Tuning an antibody Fv against ribosomal protein S10

The starting design is an antibody Fv, with residues numbered sequentially along each chain: VH: EVKLQESGPSLVKPSQTLSLTCSVTGDSDILDPWSWIRQFPGNRLEYMGFVTVSGFTDYNPSLKSRISITRDTSKNQYYLDLNSVTTEDTAVYYCANIPMEYWGQGTTVTVSS VL: DIELTQSPATLSVTPGNSVSISCRASQSLTYPLFRSLLFWYQQKSHESPRLLIKYASELVSGIPSRFSGSGSGTDFTLSINSVETEDLAVYFCQQAAQLPFTFGGGTKLEIK

Its target is ribosomal protein S10 from Blastocystis sp. subtype 3, possibly just one domain: MFIKSSKKSQYYILKFTSSNKHAFQNNINKVKVLLQNNNITNFVYSTLPTKKKKYYILRSPHVYKKSIETFEEQIYTSTFKIQIFDSKAYLQLFYLVNFLKQNTPTSVNMTLILSHNV

The two are predicted to dock like this:
């Protein structure tokens, strides 16, 4: 029996989300620098539209509905799509992800998504 | 808790193929590459190669023409095949992840007529 | 290939004293992600290697605090503060900065 090595290009998506704009932007800039310094240049950076999540809080139990106050949480999302062609590139991504797990601020969520070309 | 266990023959004749299996149980990181390392008499350790969950492989150039590392994700197992063995391939064989935080117990393989 | 040279090859120590084991790389290991890809292992007789130190200086959870690692670039040191009798083992350094990964020749720690 032969186990075929897949030669299909694979890509990985590092997705960052946060409601803290400053921490988000600082983290994104840090990731860009880390990618460049590790010679990972085959990536596509994308920023998704900011999601707005609204909360409605009644400030007092008044007869008038004008007492309702609206709060808004803005959710920032960005992705790095990184193309992987060989074991060396995979290992570089492996070390990057493990470093980021330990060094991403708690206010920023990081998600890794494995994907294959269609 | 991640556990690794090597299995395979303890004695192989020269010129044959050494085939070993590493079985992984427990929750492992999906990105962890899985490697084979061997230890010769006299304690010298040698990295043999690794395979990724995606099927990418790396082999030590000293073994490149003789080594094959493969993975069966459905069984959570990975395999070492080393062709055309000689007595110099007598060693304890370990499977491990990278950076090698989890090691199997090792299996002693003797190559002898 | 990156060659790792460990010194000394054998080290004898009285319990309670401190020791240092050197690992020198033929090329710099201070490499991607601003970390040295240098690892230290302990191997007791008839056992598998056990990871002590990762990234030159990061102590692995569950390892006694008397173990520490230091160094950068090409020169690295494993230190054992107040050696205990259970520390009788062979110690290896290993680099992961360049494929193929390579190990040092080992340092045997003996207890007087």
């Amino acid at each position: 029996m032969f186990i075929k090595s897949s030669k299909k290009s694979q890509y990985y998506i590092l997705k960052f989300t946060s409601s803290n704009k400053h921490a988000f932007q600082n983290n994104i800039n840090k990731v860009k620098v880390l990618l460049q310094n590790n010679n990972i240049t085959n990536f596509v950076y994308s920023t998704l539209p900011t999601k707005k999540k609204k909360y409605y809080i009644l400030r007092s139990p008044h007869v008038y509905k004008k007492s309702i106050e609206t709060f808004e949480e803005q959710i920032y999302t960005s992705t790095f799509k990184i193309q992987i062609f060989d074991s060396k590139a995979y290992l570089q991504l492996f070390y990057l992800v493990n470093f980021l797990k330990q060094n991403t601020p708690t206010s920023v969520n990081m998600t890794l998504i494995l994907s294959h070309n269609v | 808790e991640v556990k690794l266990q090597e299995s395979g023959p303890s004695l192989v004749k020269p010129s044959q193929t050494l085939s070993l299996t590493c079985s992984v149980t427990g929750d492992s990181d999906i990105l962890d590459p899985w490697s084979w390392i061997r230890q010769f008499p006299g304690n010298r350790l040698e990295y043999m190669g690794f395979v990724t969950v995606s099927g990418f492989t790396d082999y030590n150039p000293s073994l490149k023409s003789r080594i094959s590392i493969t993975r069966d994700t459905s069984k959570n197992q990975y395999y070492l095949d080393l062709n055309s063995v000689t007595t110099e391939d007598t060693a304890v064989y370990y499977c491990a992840n990278i950076p090698m935080e989890y090691w199997g117990q090792g299996t002693t393989v003797t190559v002898s007529s | 290939d990156i060659e790792l040279t460990q010194s000394p090859a054998t080290l004898s120590v009285t319990p309670g004293n401190s020791v240092s084991i050197s690992c020198r790389a033929s090329q710099s290991l201070t490499y991607p992600l601003f970390r040295s890809l240098l690892f230290w292992y302990q191997q007791k007789s008839h056992e598998s290697p056990r990871l002590l130190i990762k990234y030159a200086s990061e102590l692995v959870s569950g390892i006694p605090s008397r173990f520490s690692g230091s160094g950068s670039g090409t020169d690295f040191t494993l230190s054992i503060n107040s050696v205990e009798t259970e520390d009788l083992a062979v110690y290896f350094c290993q680099q992961a900065a360049q494929l193929p990964f390579t190990f040092g020749g080992g340092t045997k720690l003996e207890i007087k």

The Fv straddles the target helix running from Ser87 past Lys101. The heavy chain covers Tyr90, Phe94 and neighboring strands, while the light chain covers Leu91, Tyr95 and Phe99 and reaches Asn38 on another helix. Binder residues are labelled heavy or light; all others are the target's. Every structure and binding outcome here is computed, not measured.

1. Problem: Heavy Thr52 rests on Tyr90, and light Leu33 touches Asn38, Tyr95, Leu96 and Phe99. What happens to binding with heavy T52Y + light L33N? Solution: Predicted binding deteriorates sharply, and no reliable pose emerges. Either added bulk beside Tyr90 or a polar amide in a greasy patch could be responsible.

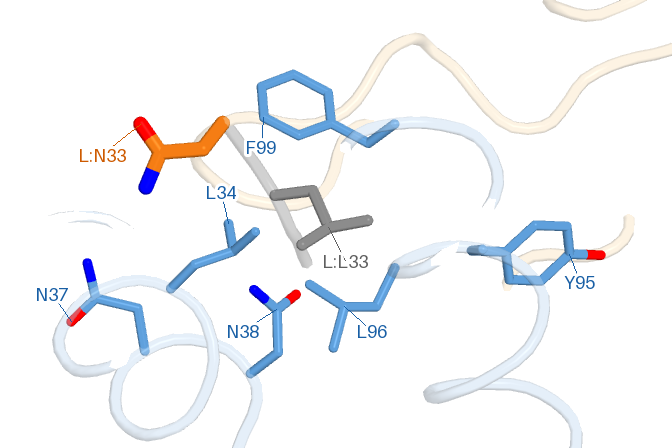
Light L33N near Asn38, Tyr95, Leu96 and Phe99, with the old side chain gray, the new one orange and target residues blue. Only one of the repeated predictions is pictured each time, with dashes for its possible hydrogen bonds; the discussion ignores those that don't recur across predictions.

2. Problem: Should we expect heavy T52Y alone, replacing the threonine against Tyr90, to change binding? Solution: Yes, the prediction is far worse, again without a dependable pose. This substitution is damaging by itself, probably because a second ring cannot fit beside Tyr90.

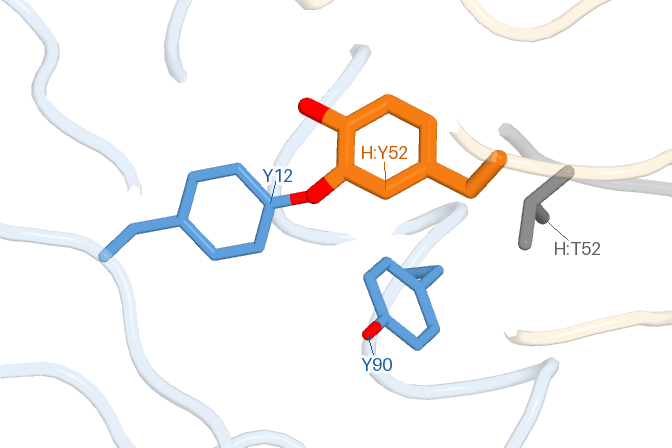
Heavy T52Y beside Tyr12 and Tyr90.

3. Problem: Heavy Thr57 hydrogen-bonds to Ser87 through its backbone, and light Leu99 touches Leu91. Is the effect of heavy T57H + light L99W positive, negative or null? Solution: Negative, as modelled. Neither new residue keeps a steady contact, though heavy Asp58 picks up Ser87. The larger rings may fit this edge poorly.

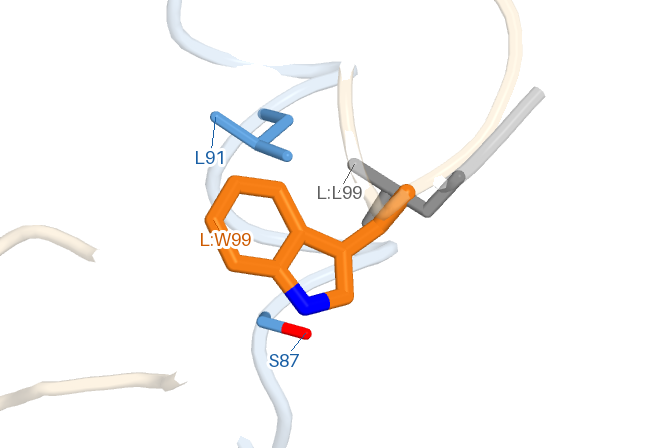
Light L99W beside Ser87 and Leu91.

4. Problem: Heavy Phe50 lies against Ser87. Will the heavy F50R variant bind worse? Solution: Yes, it is predicted to be much worse, and its placement is uncertain. Arginine may be hard to bury here, especially with the like-charged Lys88 nearby.

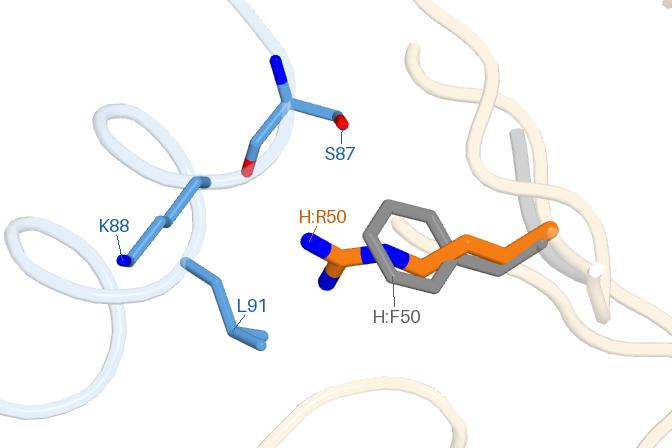
Heavy F50R, overlaid on the earlier pose, near Ser87, Lys88 and Leu91.

5. Problem: Light Leu33 sits among Tyr95, Leu96 and Phe99, its backbone bonded to Asn38. Does binding go down after light L33Y? Solution: No, predicted binding stays level. The tyrosine lies against Leu34 and Asn37 instead, while light Phe34 takes over Asn38 and Leu96, which plausibly compensates.

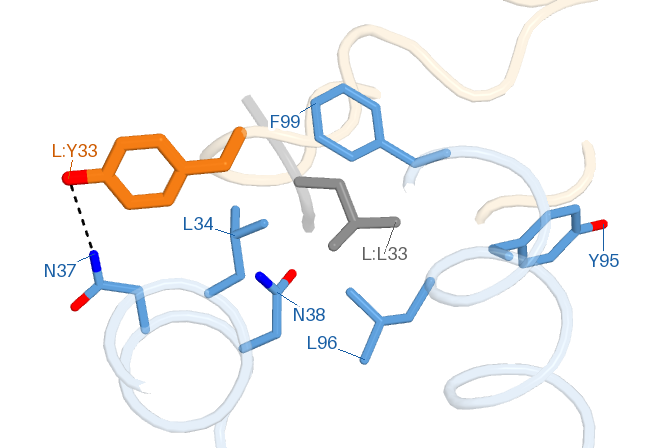
Light L33Y among Leu34, Asn37, Asn38, Tyr95, Leu96 and Phe99.

6. Problem: Heavy Leu31 nestles among Tyr90, Phe94, Val97 and Leu112, while heavy Asp58 only grazes Ser87. Does heavy L31E + D58R gain or lose affinity? Solution: It loses a great deal of predicted affinity and has no trustworthy pose. Burying glutamate in a hydrophobic pocket is the likely cost, though the arginine may contribute.

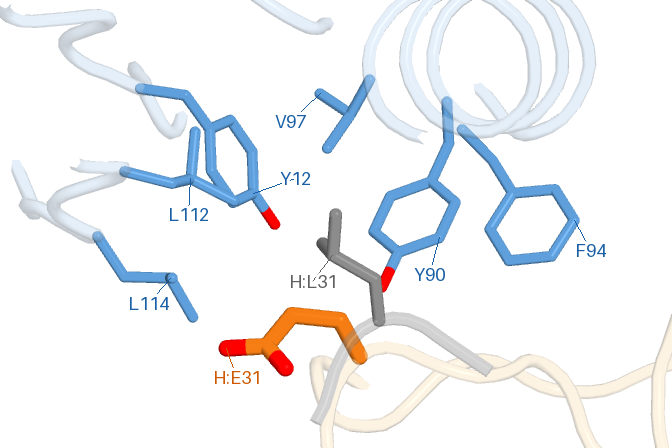
Heavy L31E, overlaid on the earlier pose, near Tyr90, Phe94, Val97 and Leu112.

7. Problem: Heavy Ile98 just brushes Leu91, Phe94 and Tyr95. What happens with heavy I98W? Solution: Binding probably stays level. Tryptophan also only skims Phe94 and Tyr95, so its extra surface apparently goes unused.

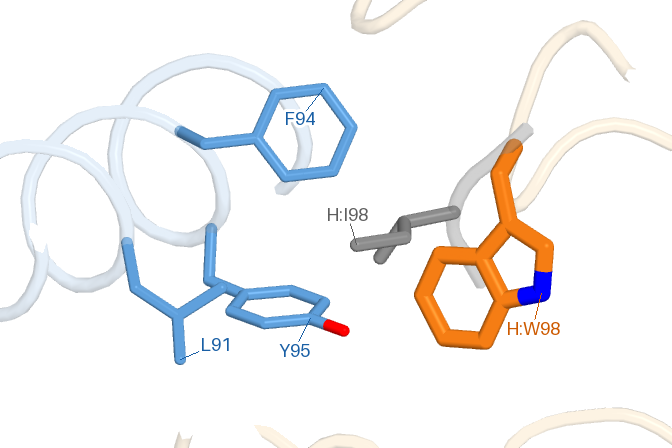
Heavy I98W near Leu91, Phe94 and Tyr95.

8. Problem: Heavy Ser54 hydrogen-bonds to Gln10 and Tyr12. Should heavy S54T leave binding intact or change it? Solution: It leaves predicted binding intact. Threonine keeps the Tyr12 bond and trades the Gln10 bond for packing against Gln10, Tyr12 and Leu114, seemingly an even exchange.

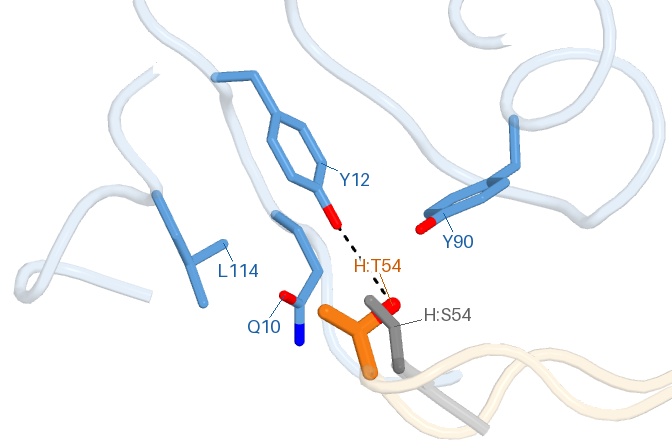
Heavy S54T beside Gln10, Tyr12 and Leu114.

9. Problem: Heavy Leu31 occupies the pocket by Tyr90 and Phe94, and heavy Phe50 covers Ser87. What is the effect of heavy L31F + F50E? Solution: The computed effect is strongly negative, with no credible pose. As in step 4, charge at heavy 50 is suspect, but this pair cannot separate the two substitutions.

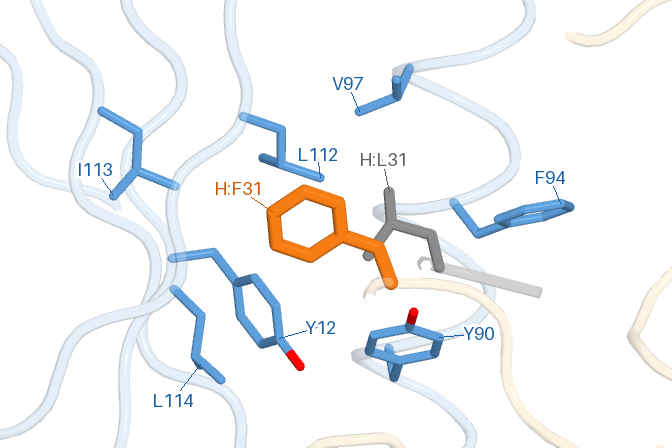
Heavy L31F amid Tyr12, Tyr90, Phe94 and Leu112.

10. Problem: Heavy Leu31 touches Tyr90, Phe94, Val97 and Leu112, and light Pro32 hardly reaches Asn38. Will heavy L31F + light P32S bind worse? Solution: No, better by prediction, and it becomes the running best. Phenylalanine keeps the backbone bond to Tyr90 and reaches Tyr12, Leu112 and Leu114, while serine hydrogen-bonds to Asn38. Either could supply the gain, and F50E now looks the likelier culprit in step 9.

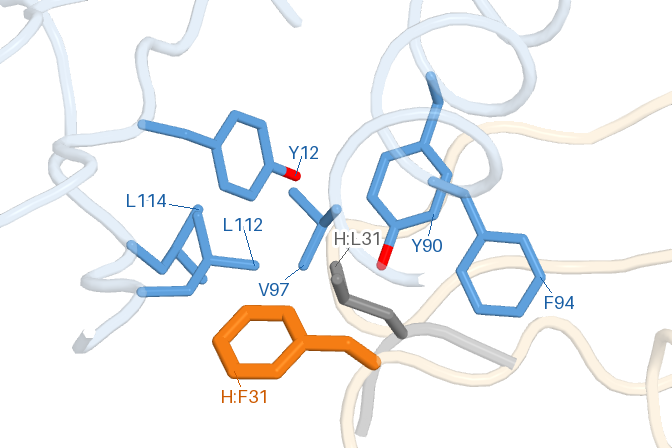
Heavy L31F near Tyr12, Tyr90, Leu112 and Leu114.

11. Problem: Heavy Phe56 spreads over Lys8, Ile84 through Ser87, and Tyr90, while heavy Ile98 skims the helix. Does binding drop when heavy F56R + I98Y joins the running best? Solution: Yes, predicted binding drops. Arginine hydrogen-bonds to the Ile84 backbone and tyrosine to Tyr95, but heavy 56 covers less surface. The new bonds may not repay the lost ring packing.

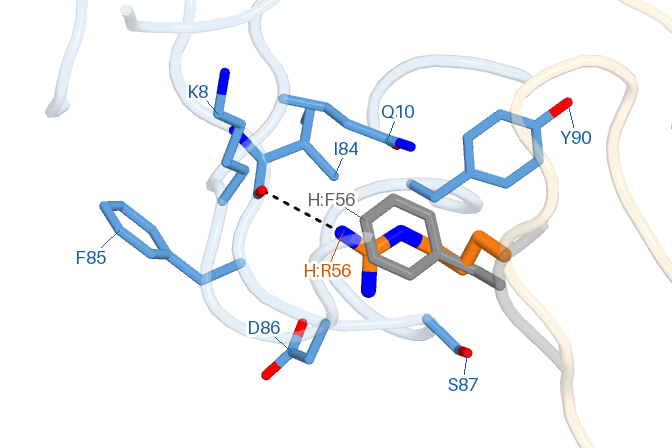
Heavy F56R near Ile84, Asp86, Ser87 and Tyr90.

12. Problem: Heavy Phe31 reaches Tyr12, Leu112 and Leu114. Does heavy F31I gain or lose affinity? Solution: It loses predicted affinity. Isoleucine touches Tyr90, Phe94 and Leu112 but misses Tyr12 and Leu114, suggesting that the ring's reach toward the strands matters.

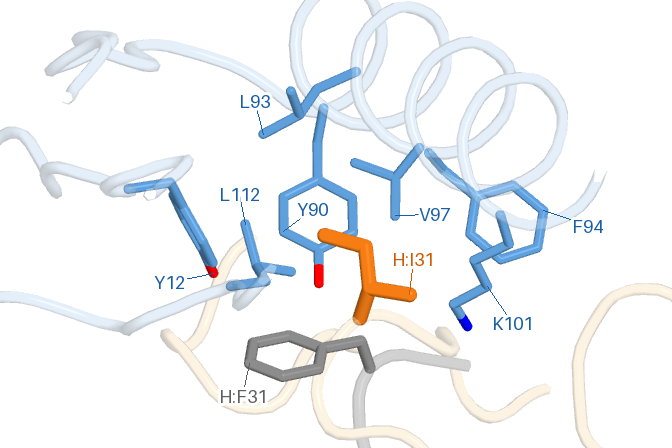
Heavy F31I near Tyr12, Tyr90, Phe94 and Leu112.

13. Problem: Heavy Gly55 bonds to Lys8 through its backbone, and heavy Phe56 covers Ile84 through Ser87. What happens with heavy G55L + F56G? Solution: Binding probably deteriorates. The pose shifts, and neither position holds a steady contact. Removing the ring and moving the glycine may both unsettle this loop.

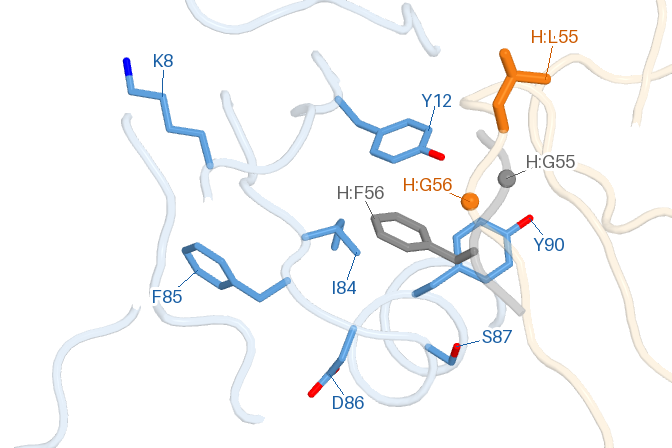
Heavy G55L and F56G near Lys8, Ile84, Phe85, Asp86 and Ser87.

14. Problem: Heavy Ser54 now touches Gln10 and hydrogen-bonds to Tyr12. Should we expect heavy S54G to change binding? Solution: Yes, for the better in the prediction, making this the running best. The glycine backbone bonds to Gln10, and light Phe34 gains Tyr95 and Asn98, though light-chain bonds to Gln92 and Gln102 disappear. Glycine may let the loop settle in a way that serine and threonine cannot.

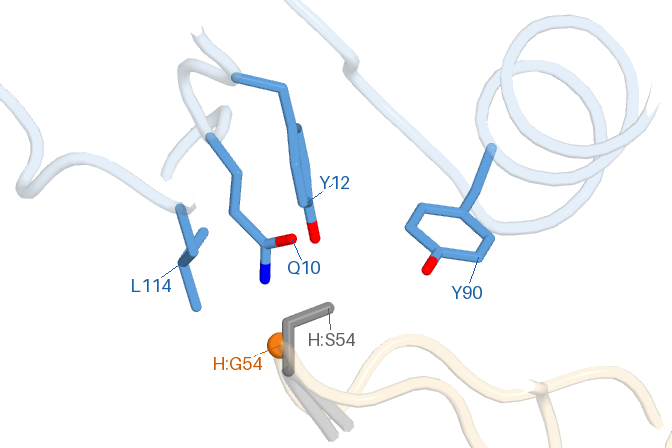
Heavy S54G beside Gln10 and Tyr12.

15. Problem: Heavy Phe56 covers Gln10 and Ile84 through Ser87, and light Leu33 touches Asn38, Tyr95, Leu96 and Phe99. How does heavy F56L + light L33Y affect affinity? Solution: Negatively, as computed. Tyrosine keeps its predecessor's partners and adds Leu34, but leucine gives up Gln10, Ile84 and Phe85. Since L33Y was neutral on the starting design, the missing ring is the likelier cause.

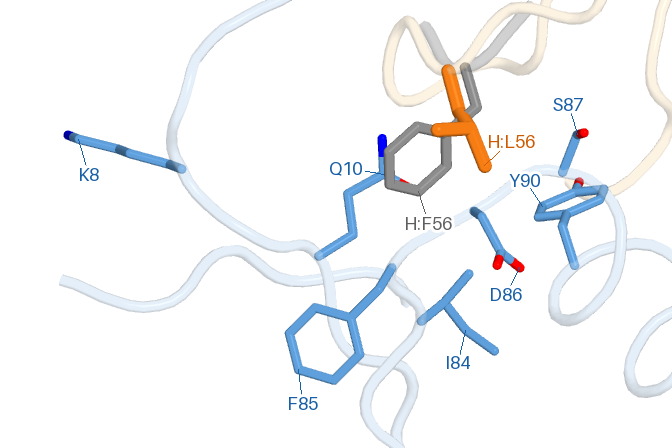
Heavy F56L near Gln10, Ile84, Phe85, Asp86 and Ser87.

16. Problem: Heavy Phe56 spans Gln10 and Ile84 through Ser87, and light Leu99 meets Leu91. Will heavy F56T + light L99K bind worse? Solution: Yes, it is expected to. Lysine keeps Leu91 and bonds to Ser87, but threonine reaches only Asp86 and Ser87, and heavy Thr57 loses its backbone bond. Reduced coverage at heavy 56 is again a plausible reason.

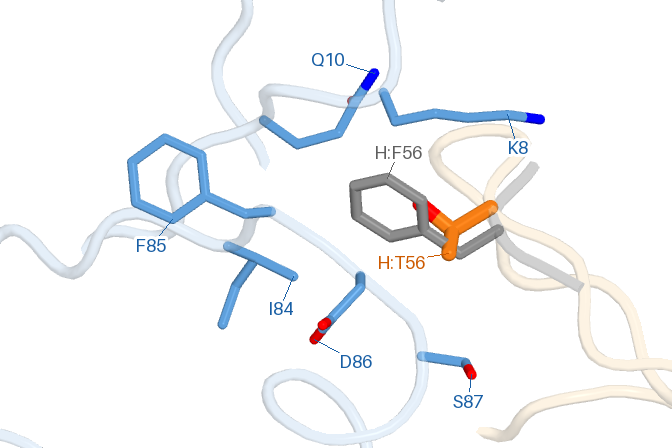
Heavy F56T near Ile84, Phe85, Asp86 and Ser87.

17. Problem: Heavy Phe31 now touches Tyr12, Leu112 and Ile113, and light Leu33 lies against Asn38, Tyr95, Leu96 and Phe99. Does binding fall after heavy F31V + light L33W? Solution: Yes, predicted binding falls. Valine packs against Phe94 and Leu112 but misses Tyr12, and tryptophan touches only Asn37. One may be too short and the other too bulky.

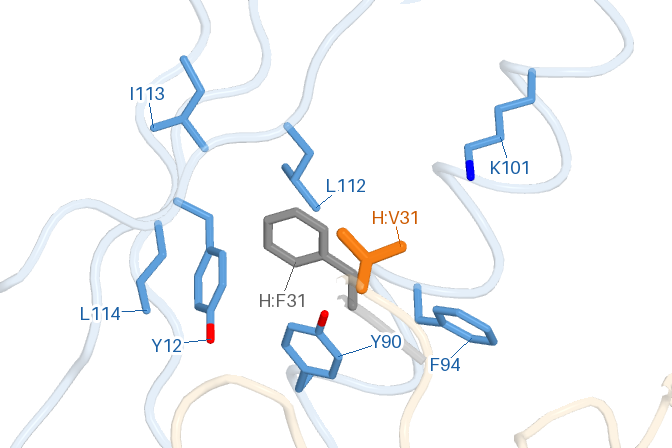
Heavy F31V near Tyr12, Tyr90, Phe94 and Leu112.

The overall best comes from step 14 and carries heavy L31F + S54G with light P32S. Its predicted binding is far better than the start's, with moderate confidence in the modelled interface. Its sequence is: VH: EVKLQESGPSLVKPSQTLSLTCSVTGDSDIFDPWSWIRQFPGNRLEYMGFVTVGGFTDYNPSLKSRISITRDTSKNQYYLDLNSVTTEDTAVYYCANIPMEYWGQGTTVTVSS VL: DIELTQSPATLSVTPGNSVSISCRASQSLTYSLFRSLLFWYQQKSHESPRLLIKYASELVSGIPSRFSGSGSGTDFTLSINSVETEDLAVYFCQQAAQLPFTFGGGTKLEIK

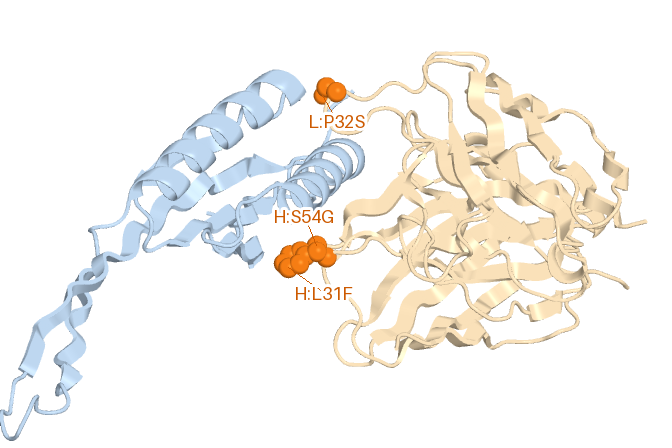
The final complex, with the target pale blue, the binder pale orange and side chains that differ from the start as orange spheres.

Against this target, the predictions favor hydrophobic coverage of the helix from Tyr90 to Phe99, edged with polar contacts. Heavy 31 does best with phenylalanine reaching Tyr12 and Leu112. Phenylalanine also looks worth keeping at heavy 56, over Ile84 through Ser87, although every replacement there came with a second substitution. The models prefer a compact residue at heavy 52 beside Tyr90, glycine at heavy 54 beside Gln10, and an uncharged ring at heavy 50.

On the light chain, the favored design has serine at 32 bonding to Asn38, leucine at 33 (where tyrosine also seems tolerated) and phenylalanine at 34 against Tyr95 and Phe99, and leucine at 99 against Leu91. It also retains the salt bridge from heavy Asp29 to Lys101, which no step tests. The predictions argue against charge at heavy 50 and probably heavy 31, bulk at heavy 52, and trading broad aromatic packing for smaller side chains or extra hydrogen bonds.